Interviewer: The target is a bacterial dinitrogenase iron-molybdenum cofactor protein: MKIAITSQGKEQNSQPDMSFGRAKWFIIYDEDTGRLEAIENAQNVQTAHGAGINAAQTVADLGAGVVLTGNVGPNAFRTLQAAGIRIVLFDKNRKTVEDVLQGWKTGDFSEATKATVKGHRV

The starting design is a 63-residue minibinder: SPDEDYMRGVMSAAEKSKNPDFQRALLKAFFHDPGVPVSIKRAFIAETSSPKVRAISKKLLAE

The two are predicted to dock like this:
């Protein structure tokens, strides 16, 4: 199974990114091989619409079954949930992607059951 | 508007997706969402540049 971790940089010692949709990088951890791959999310940095939906499309295309992130908006939440992708939340006290990955391996984090940032539809 | 922003995001992701299962799941979530106005669903169908996305969307709206 592959998990996607939102990151400010491409390396294991990079600071995690609390944002899902506008994260600069996804670090893809393959639980079967133990390999890490860094994927840049450059197209979403300044997008006018749908950053969360586009990020969900990106991680789905990479084959991720789980997203580890700090926050998720309502559009990203709905999209990830519809795709059957689990959403697991890390806190801002995790200083590196490596620390987030270790916390995942030890079961430290909780799964999101709703969006963690405000969004609204009428 | 939030609904137009959501529509634009769904349209962009569906048109770009290389994962057919994700594409169909995304469109189903959008078109079967009772919180999305029918006018927005119809605008989506009129505006998408993808014949494939349009065909799937028309089918989902009819359901």
């Amino acid at each position: 199974m592959k998990i996607a971790i939102t990151s400010q940089g491409k390396e294991q010692n990079s600071q995690p990114d609390m944002s899902f949709g506008r994260a600069k990088w996804f670090i893809i951890y393959d639980e079967d091989t133990g390999r890490l791959e860094a994927i840049e999310n450059a197209q979403n940095v300044q997008t006018a619409h749908g950053a969360g939906i586009n990020a969900a499309q990106t991680v789905a295309d990479l084959g991720a079954g789980v997203v580890l992130t700090g926050n998720v908006g309502p559009n990203a939440f709905r999209t990830l949930q519809a795709a059957g992708i689990r959403i697991v939340l890390f806190d801002k006290n995790r200083k590196t992607v490596e620390d987030v990955l270790q916390g995942w391996k030890t079961g430290d984090f909780s799964e999101a059951t709703k969006a963690t940032v405000k969004g609204h539809r009428v | 508007s939030p609904d137009e922003d959501y529509m634009r995001g769904v349209m962009s992701a569906a048109e770009k997706s290389k994962n057919p299962d994700f594409q169909r799941a995304l469109l189903k979530a959008f078109f079967h969402d009772p919180g999305v106005p029918v006018s927005i669903k119809r605008a989506f169908i009129a505006e998408t540049s993808s014949p494939k996305v349009r065909a799937i969307s028309k089918k989902l709206l009819a359901e």

How does it sit?

Designer: All structures and outcomes here are computed predictions, not experimental measurements. The binder's first helix lays Tyr6 and Ala13 against target Ile53, while its second sets Phe22 among target Ala56, Gln57, Ala60, Thr79 and Ala83. In a binder loop, Asp33 forms a salt bridge with target Arg78. This is our template, the design each substitution is made on until a better one replaces it.

Interviewer: What does Lys16Asn do in the first helix?

Designer: It comes out about level, so the template stays. Lysine only grazes target Gln57, and the backbone hydrogen bond that appears with asparagine brings no evident benefit.

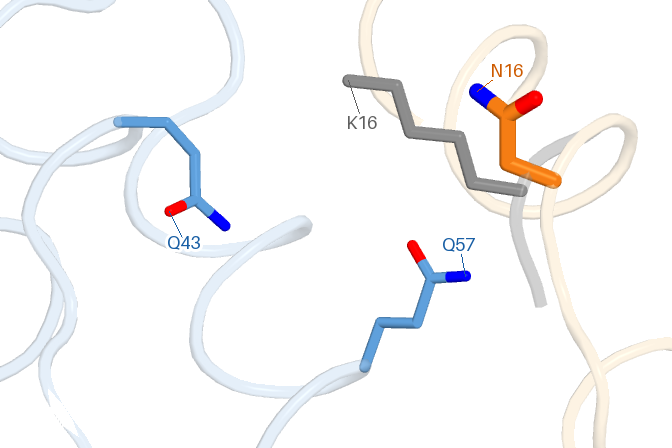
Lys16Asn is shown with target Gln43 and Gln57, the old side chain gray, the new one orange and target residues blue. These views use one predicted model apiece and draw its polar contacts as dashes; the description keeps to bonds found in a majority of the models.

Interviewer: And Met11Ile, in the same helix?

Designer: It is predicted to bind better and becomes the template. Neither side chain touches the target consistently, so the contacts don't explain the gain.

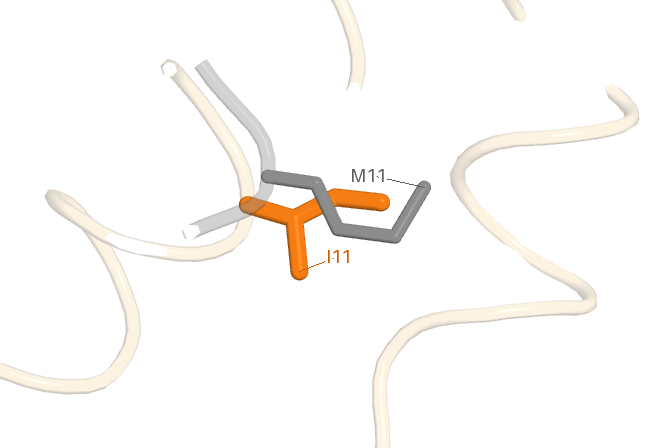
Met11Ile is shown with no target residue near enough to draw.

Interviewer: What about Ala25Asn, in the second helix?

Designer: That comes out behind and is dropped. Alanine brushes target Ala82 and Ala83, asparagine only the former. A polar amide may suit this small nonpolar patch poorly.

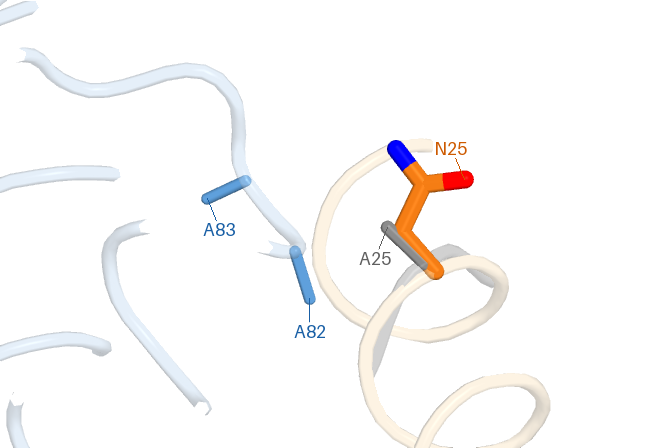
Ala25Asn is shown with target Ala82 and Ala83.

Interviewer: How does Gly9Asp fare in the first helix?

Designer: It comes out ahead in the prediction and is kept. Glycine hardly reaches the target, whereas aspartate rests against the target's His49 and Gly50 loop, hydrogen bonding to the histidine and the glycine backbone. Those bonds plausibly outweigh the one binder Asp5 loses to that histidine. Binder Asp3 also gains a salt bridge with target Arg121.

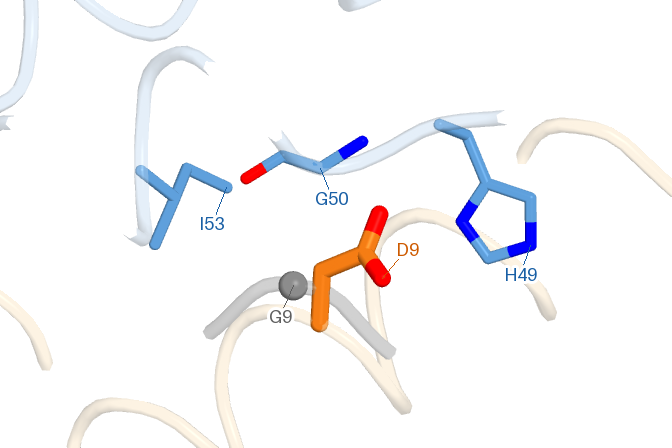
Gly9Asp is shown with target His49, Gly50 and Ile53.

Interviewer: The next round is Ala29Leu, in the second helix.

Designer: It is predicted to bind far better, joining Ile11 and Asp9 in the template. Alanine only skims target Arg78 and Ala82, while leucine packs against both, probably filling space beside the arginine's nonpolar stem. Binder Asn19 and Leu26 gain packing too.

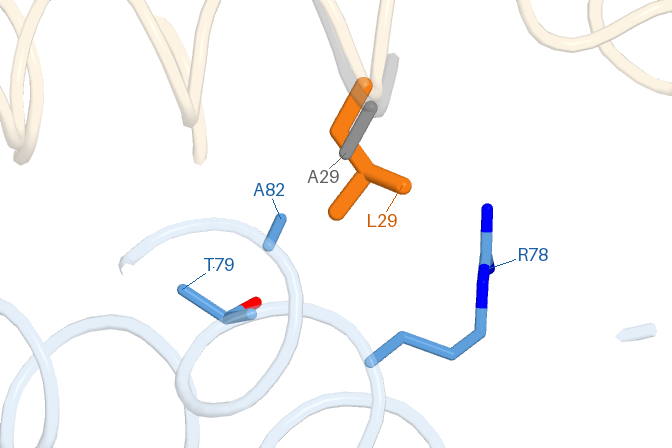
Ala29Leu is shown with target Arg78, Thr79 and Ala82.

Interviewer: And its isomer, through Leu29Ile?

Designer: That falls behind in the prediction, so leucine stays. Isoleucine keeps target Ala82 but loses target Arg78. It branches closer to the backbone, which may be an awkward shape for reaching the arginine.

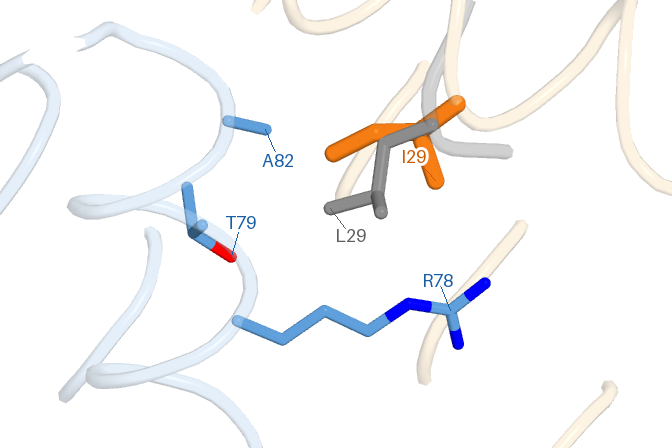
Leu29Ile is shown with target Arg78, Thr79 and Ala82.

Interviewer: What about Ser17Ala, in the loop between those helices?

Designer: Predicted binding is far worse, and serine stays. Its hydroxyl hydrogen bonds to target Asp61, which alanine's methyl cannot do. Binder Asp5 and Asp9 also lose contacts, suggesting that this bond helps seat the whole first helix.

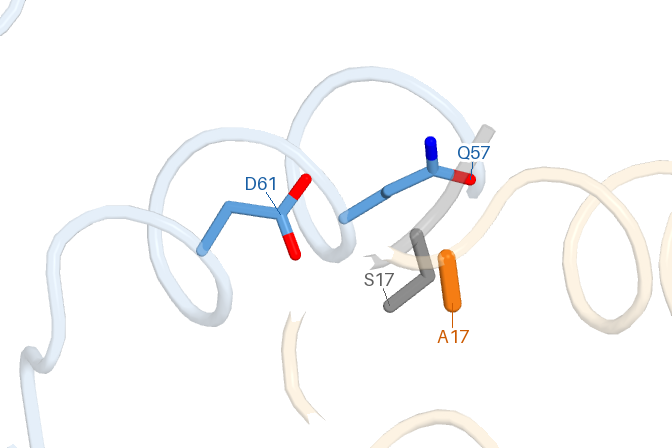
Ser17Ala is shown with target Gln57 and Asp61.

Interviewer: And Asp33Gly, in the loop after the second helix?

Designer: It comes out behind the template. Aspartate forms salt bridges with target Arg78 and Arg121, while glycine makes no lasting contact. Removing the negative partner of these positive side chains is the likely cost.

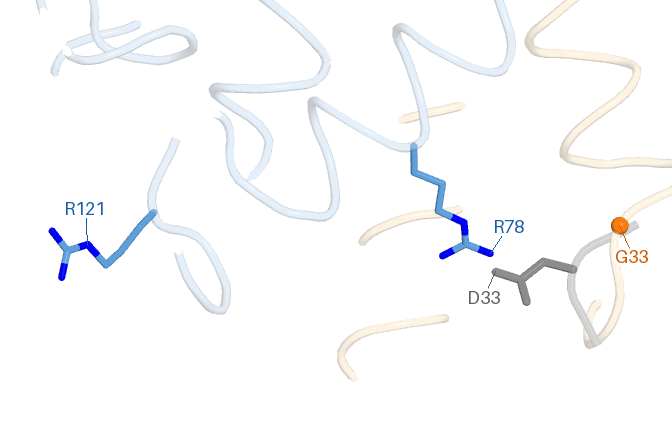
Asp33Gly is shown with target Arg78 and Arg121.

Interviewer: Back at position 25, what does Ala25Tyr do?

Designer: It is predicted to bind far worse and is discarded. Alanine now rests on target Ala83, and tyrosine adds target Ala82, but binder Asp9 loses its hold on target Gly50. The bulky ring may shift the binder at the expense of distant contacts.

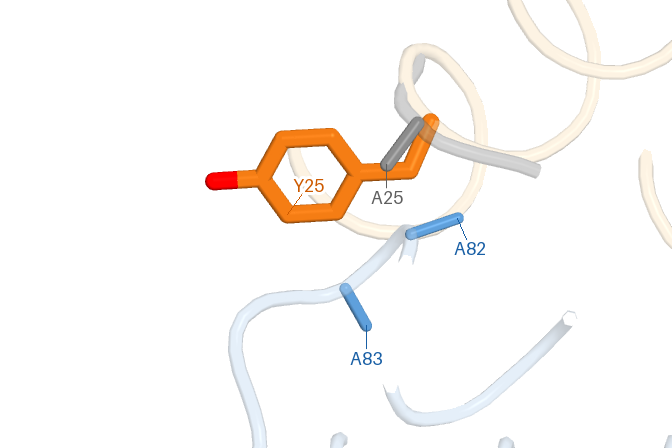
Ala25Tyr is shown with target Ala82 and Ala83.

Interviewer: And next door, Leu26Phe?

Designer: That comes out far behind, so leucine remains. Phenylalanine keeps leucine's contact with target Ile53 and adds target Thr79, while binder Asn19 slips off target Ala60. The ring may crowd the interface, though these changes hardly explain so large a drop.

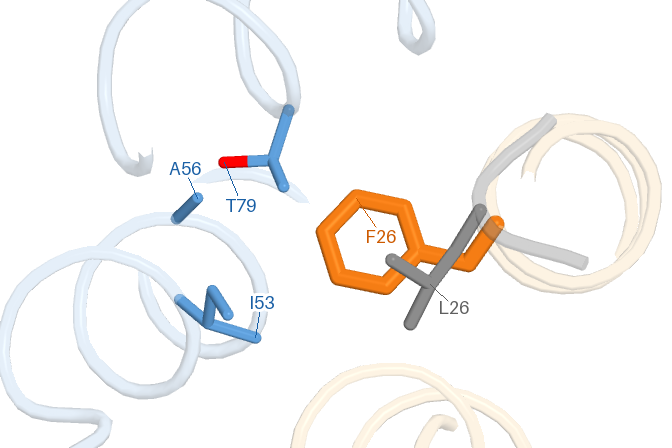
Leu26Phe is shown with target Ile53, Ala56 and Thr79.

Interviewer: How about the loop substitution Val36Tyr?

Designer: It is predicted to bind worse and is left out. Valine lightly touches target Arg121, and tyrosine finds no stable partner. Binder Asp9, Asn19 and Leu26 each lose a contact, so the cost may be indirect.

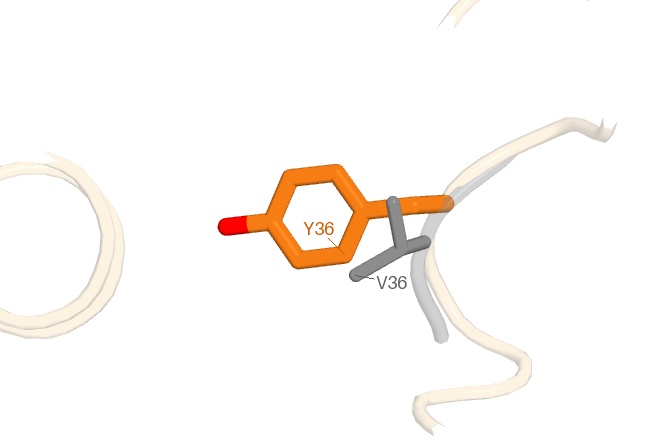
Val36Tyr is shown with the old binder laid onto the new pose and no target residue near enough to draw.

Interviewer: What happens with Tyr6Phe, in the first helix?

Designer: The prediction puts it behind, and tyrosine stays. Both rings lie against target Ile53, but phenylalanine trades target Arg121 for the target's Asn75 and Arg78. The hydroxyl may help position the ring, although it makes no steady hydrogen bond to the target in the template.

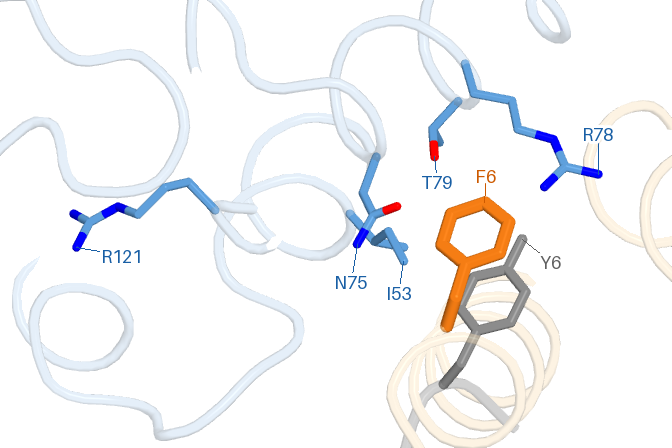
Tyr6Phe is shown with target Ile53, Asn75, Arg78, Thr79 and Arg121.

Interviewer: And Ala13Leu, further along?

Designer: It is predicted to bind far worse and is dropped. Alanine fits against target Gln57, but with leucine the binder cannot be placed reliably. There are no new contacts to interpret, though I would infer too little room for a large side chain.

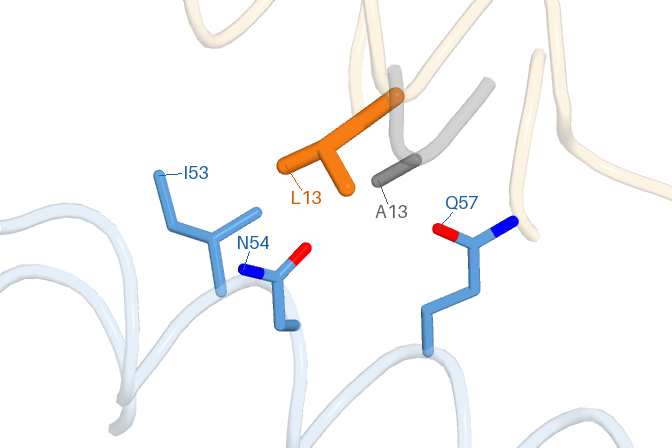
Ala13Leu is shown with target Ile53, Asn54 and Gln57.

Interviewer: The next round is Asp5His.

Designer: Predicted binding is about the same, so the template is unchanged. Either side chain leans on target His49, which suggests that this contact doesn't need a negative charge.

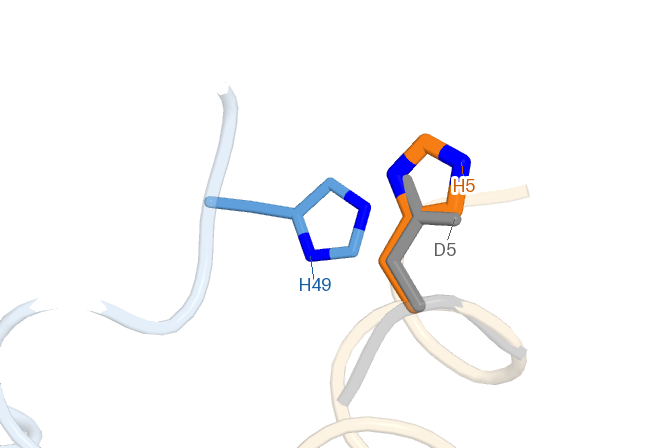
Asp5His is shown with target His49.

Interviewer: What about Lys16Met?

Designer: It also comes out level and isn't adopted. Methionine, like lysine, only brushes target Gln57 and Asp61, so lysine's charge seems to contribute little.

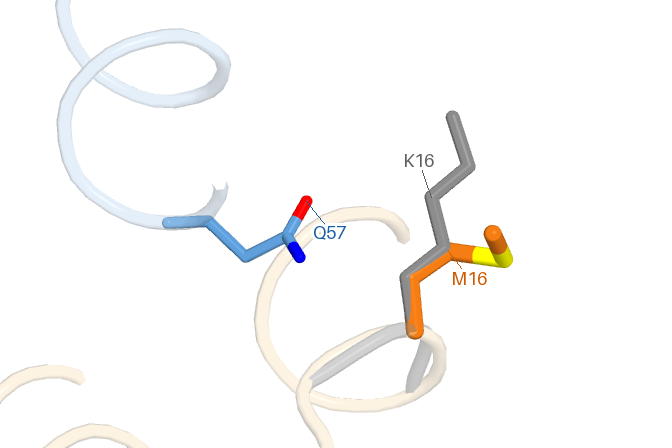
Lys16Met is shown with target Gln57.

Interviewer: And Lys16Ile?

Designer: That is predicted to bind worse, so lysine remains. Isoleucine presses closer to target Gln57, but binder Asp5 and Asp9 lose packing against target His49. Since asparagine and methionine are tolerated, branching next to the helix backbone may be the trouble.

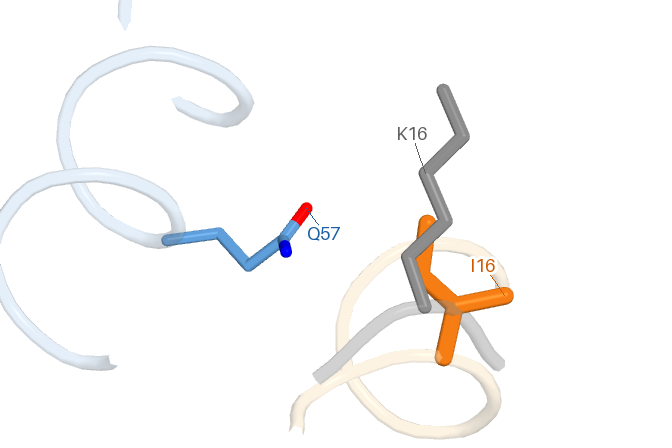
Lys16Ile is shown with target Gln57.

Interviewer: How does Asp33Ile do?

Designer: It comes out behind, and aspartate stays. The salt bridges to target Arg78 and Arg121 vanish, and isoleucine offers no lasting contact in return. Together with the glycine result, this points to charge mattering more than bulk.

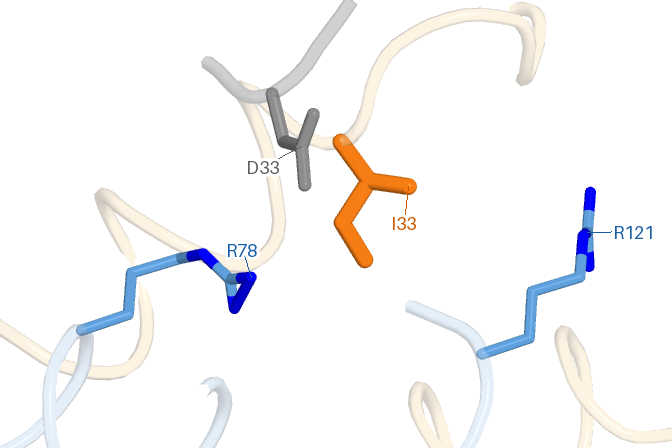
Asp33Ile is shown with target Arg78 and Arg121.

Interviewer: And Ala25Ile?

Designer: It is predicted to bind worse and is set aside. Isoleucine covers target Ala82 as well as Ala83, while binder Asn19 loses packing against target Asp61. Polar, aromatic and aliphatic replacements all trail alanine, so size is probably the shared problem.

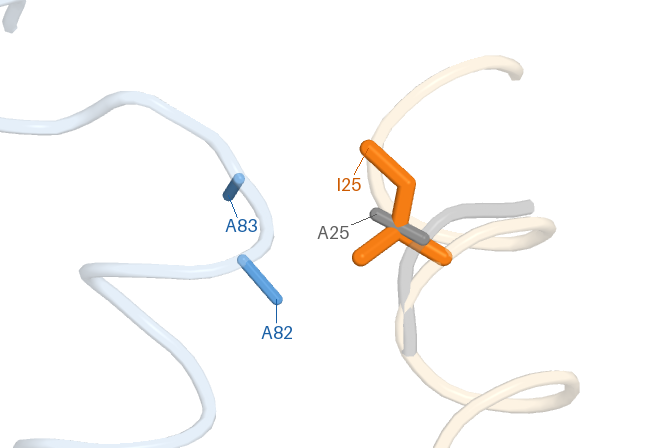
Ala25Ile is shown with target Ala82 and Ala83.

Interviewer: What does Leu29Glu give?

Designer: It comes out behind in the prediction. Glutamate keeps target Ala82 and swaps packing against target Arg78 for a salt bridge, but binder Ser17 loses its hydrogen bond to target Asp61. A charge pair apparently doesn't replace leucine's nonpolar fit.

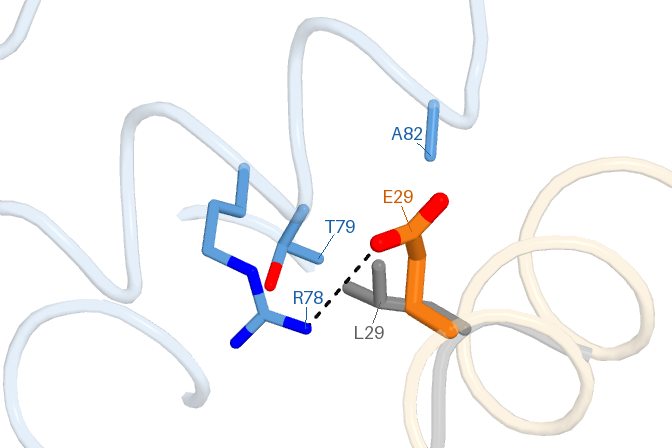
Leu29Glu is shown with target Arg78, Thr79 and Ala82.

Interviewer: Which design is best overall?

Designer: The template carrying Met11Ile, Gly9Asp and Ala29Leu has a confidently modelled interface and is predicted to bind far better than the start. Its sequence is: SPDEDYMRDVISAAEKSKNPDFQRALLKLFFHDPGVPVSIKRAFIAETSSPKVRAISKKLLAE

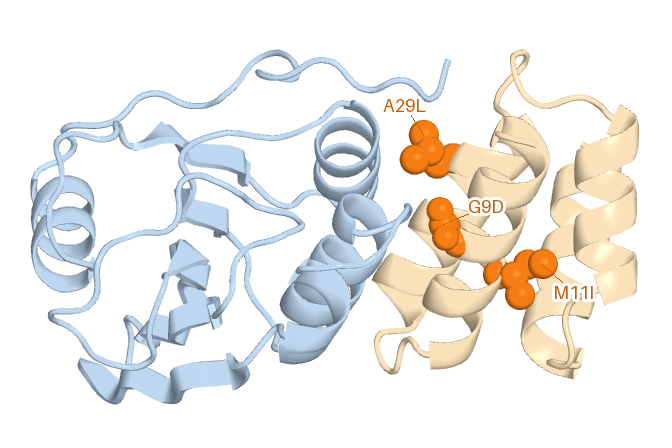
The final complex is shown with the target pale blue, the binder pale orange and side chains that differ from the start as orange spheres.

Interviewer: So what does this target want from a binder?

Designer: The predictions favor a closely fitted nonpolar center. Binder Leu29 lies on target Arg78 and Ala82, and binder Tyr6 and Leu26 meet target Ile53. Binder Phe22 spans the target's helices, though no round tests it.

Around that center, they favor polar anchors on the binder: Asp9 for the target's His49 and Gly50 loop, Ser17 for target Asp61, and Asp33 for target Arg78 and Arg121. The backbone of binder Lys18 and Asn19 also bonds to target Asp61. Binder Ile11 is preferred to methionine for reasons the contacts don't show, while positions 5 and 16 allow some variation.

They disfavor enlarging the binder's alanines at 13 and 25, putting rings at 26 or 36, placing isoleucine at 16 or 29, or making 29 acidic. They also disfavor removing the hydroxyls at 6 and 17 or the charge at 33. A larger side chain often gains a local contact while others loosen, so judge each substitution across the whole interface.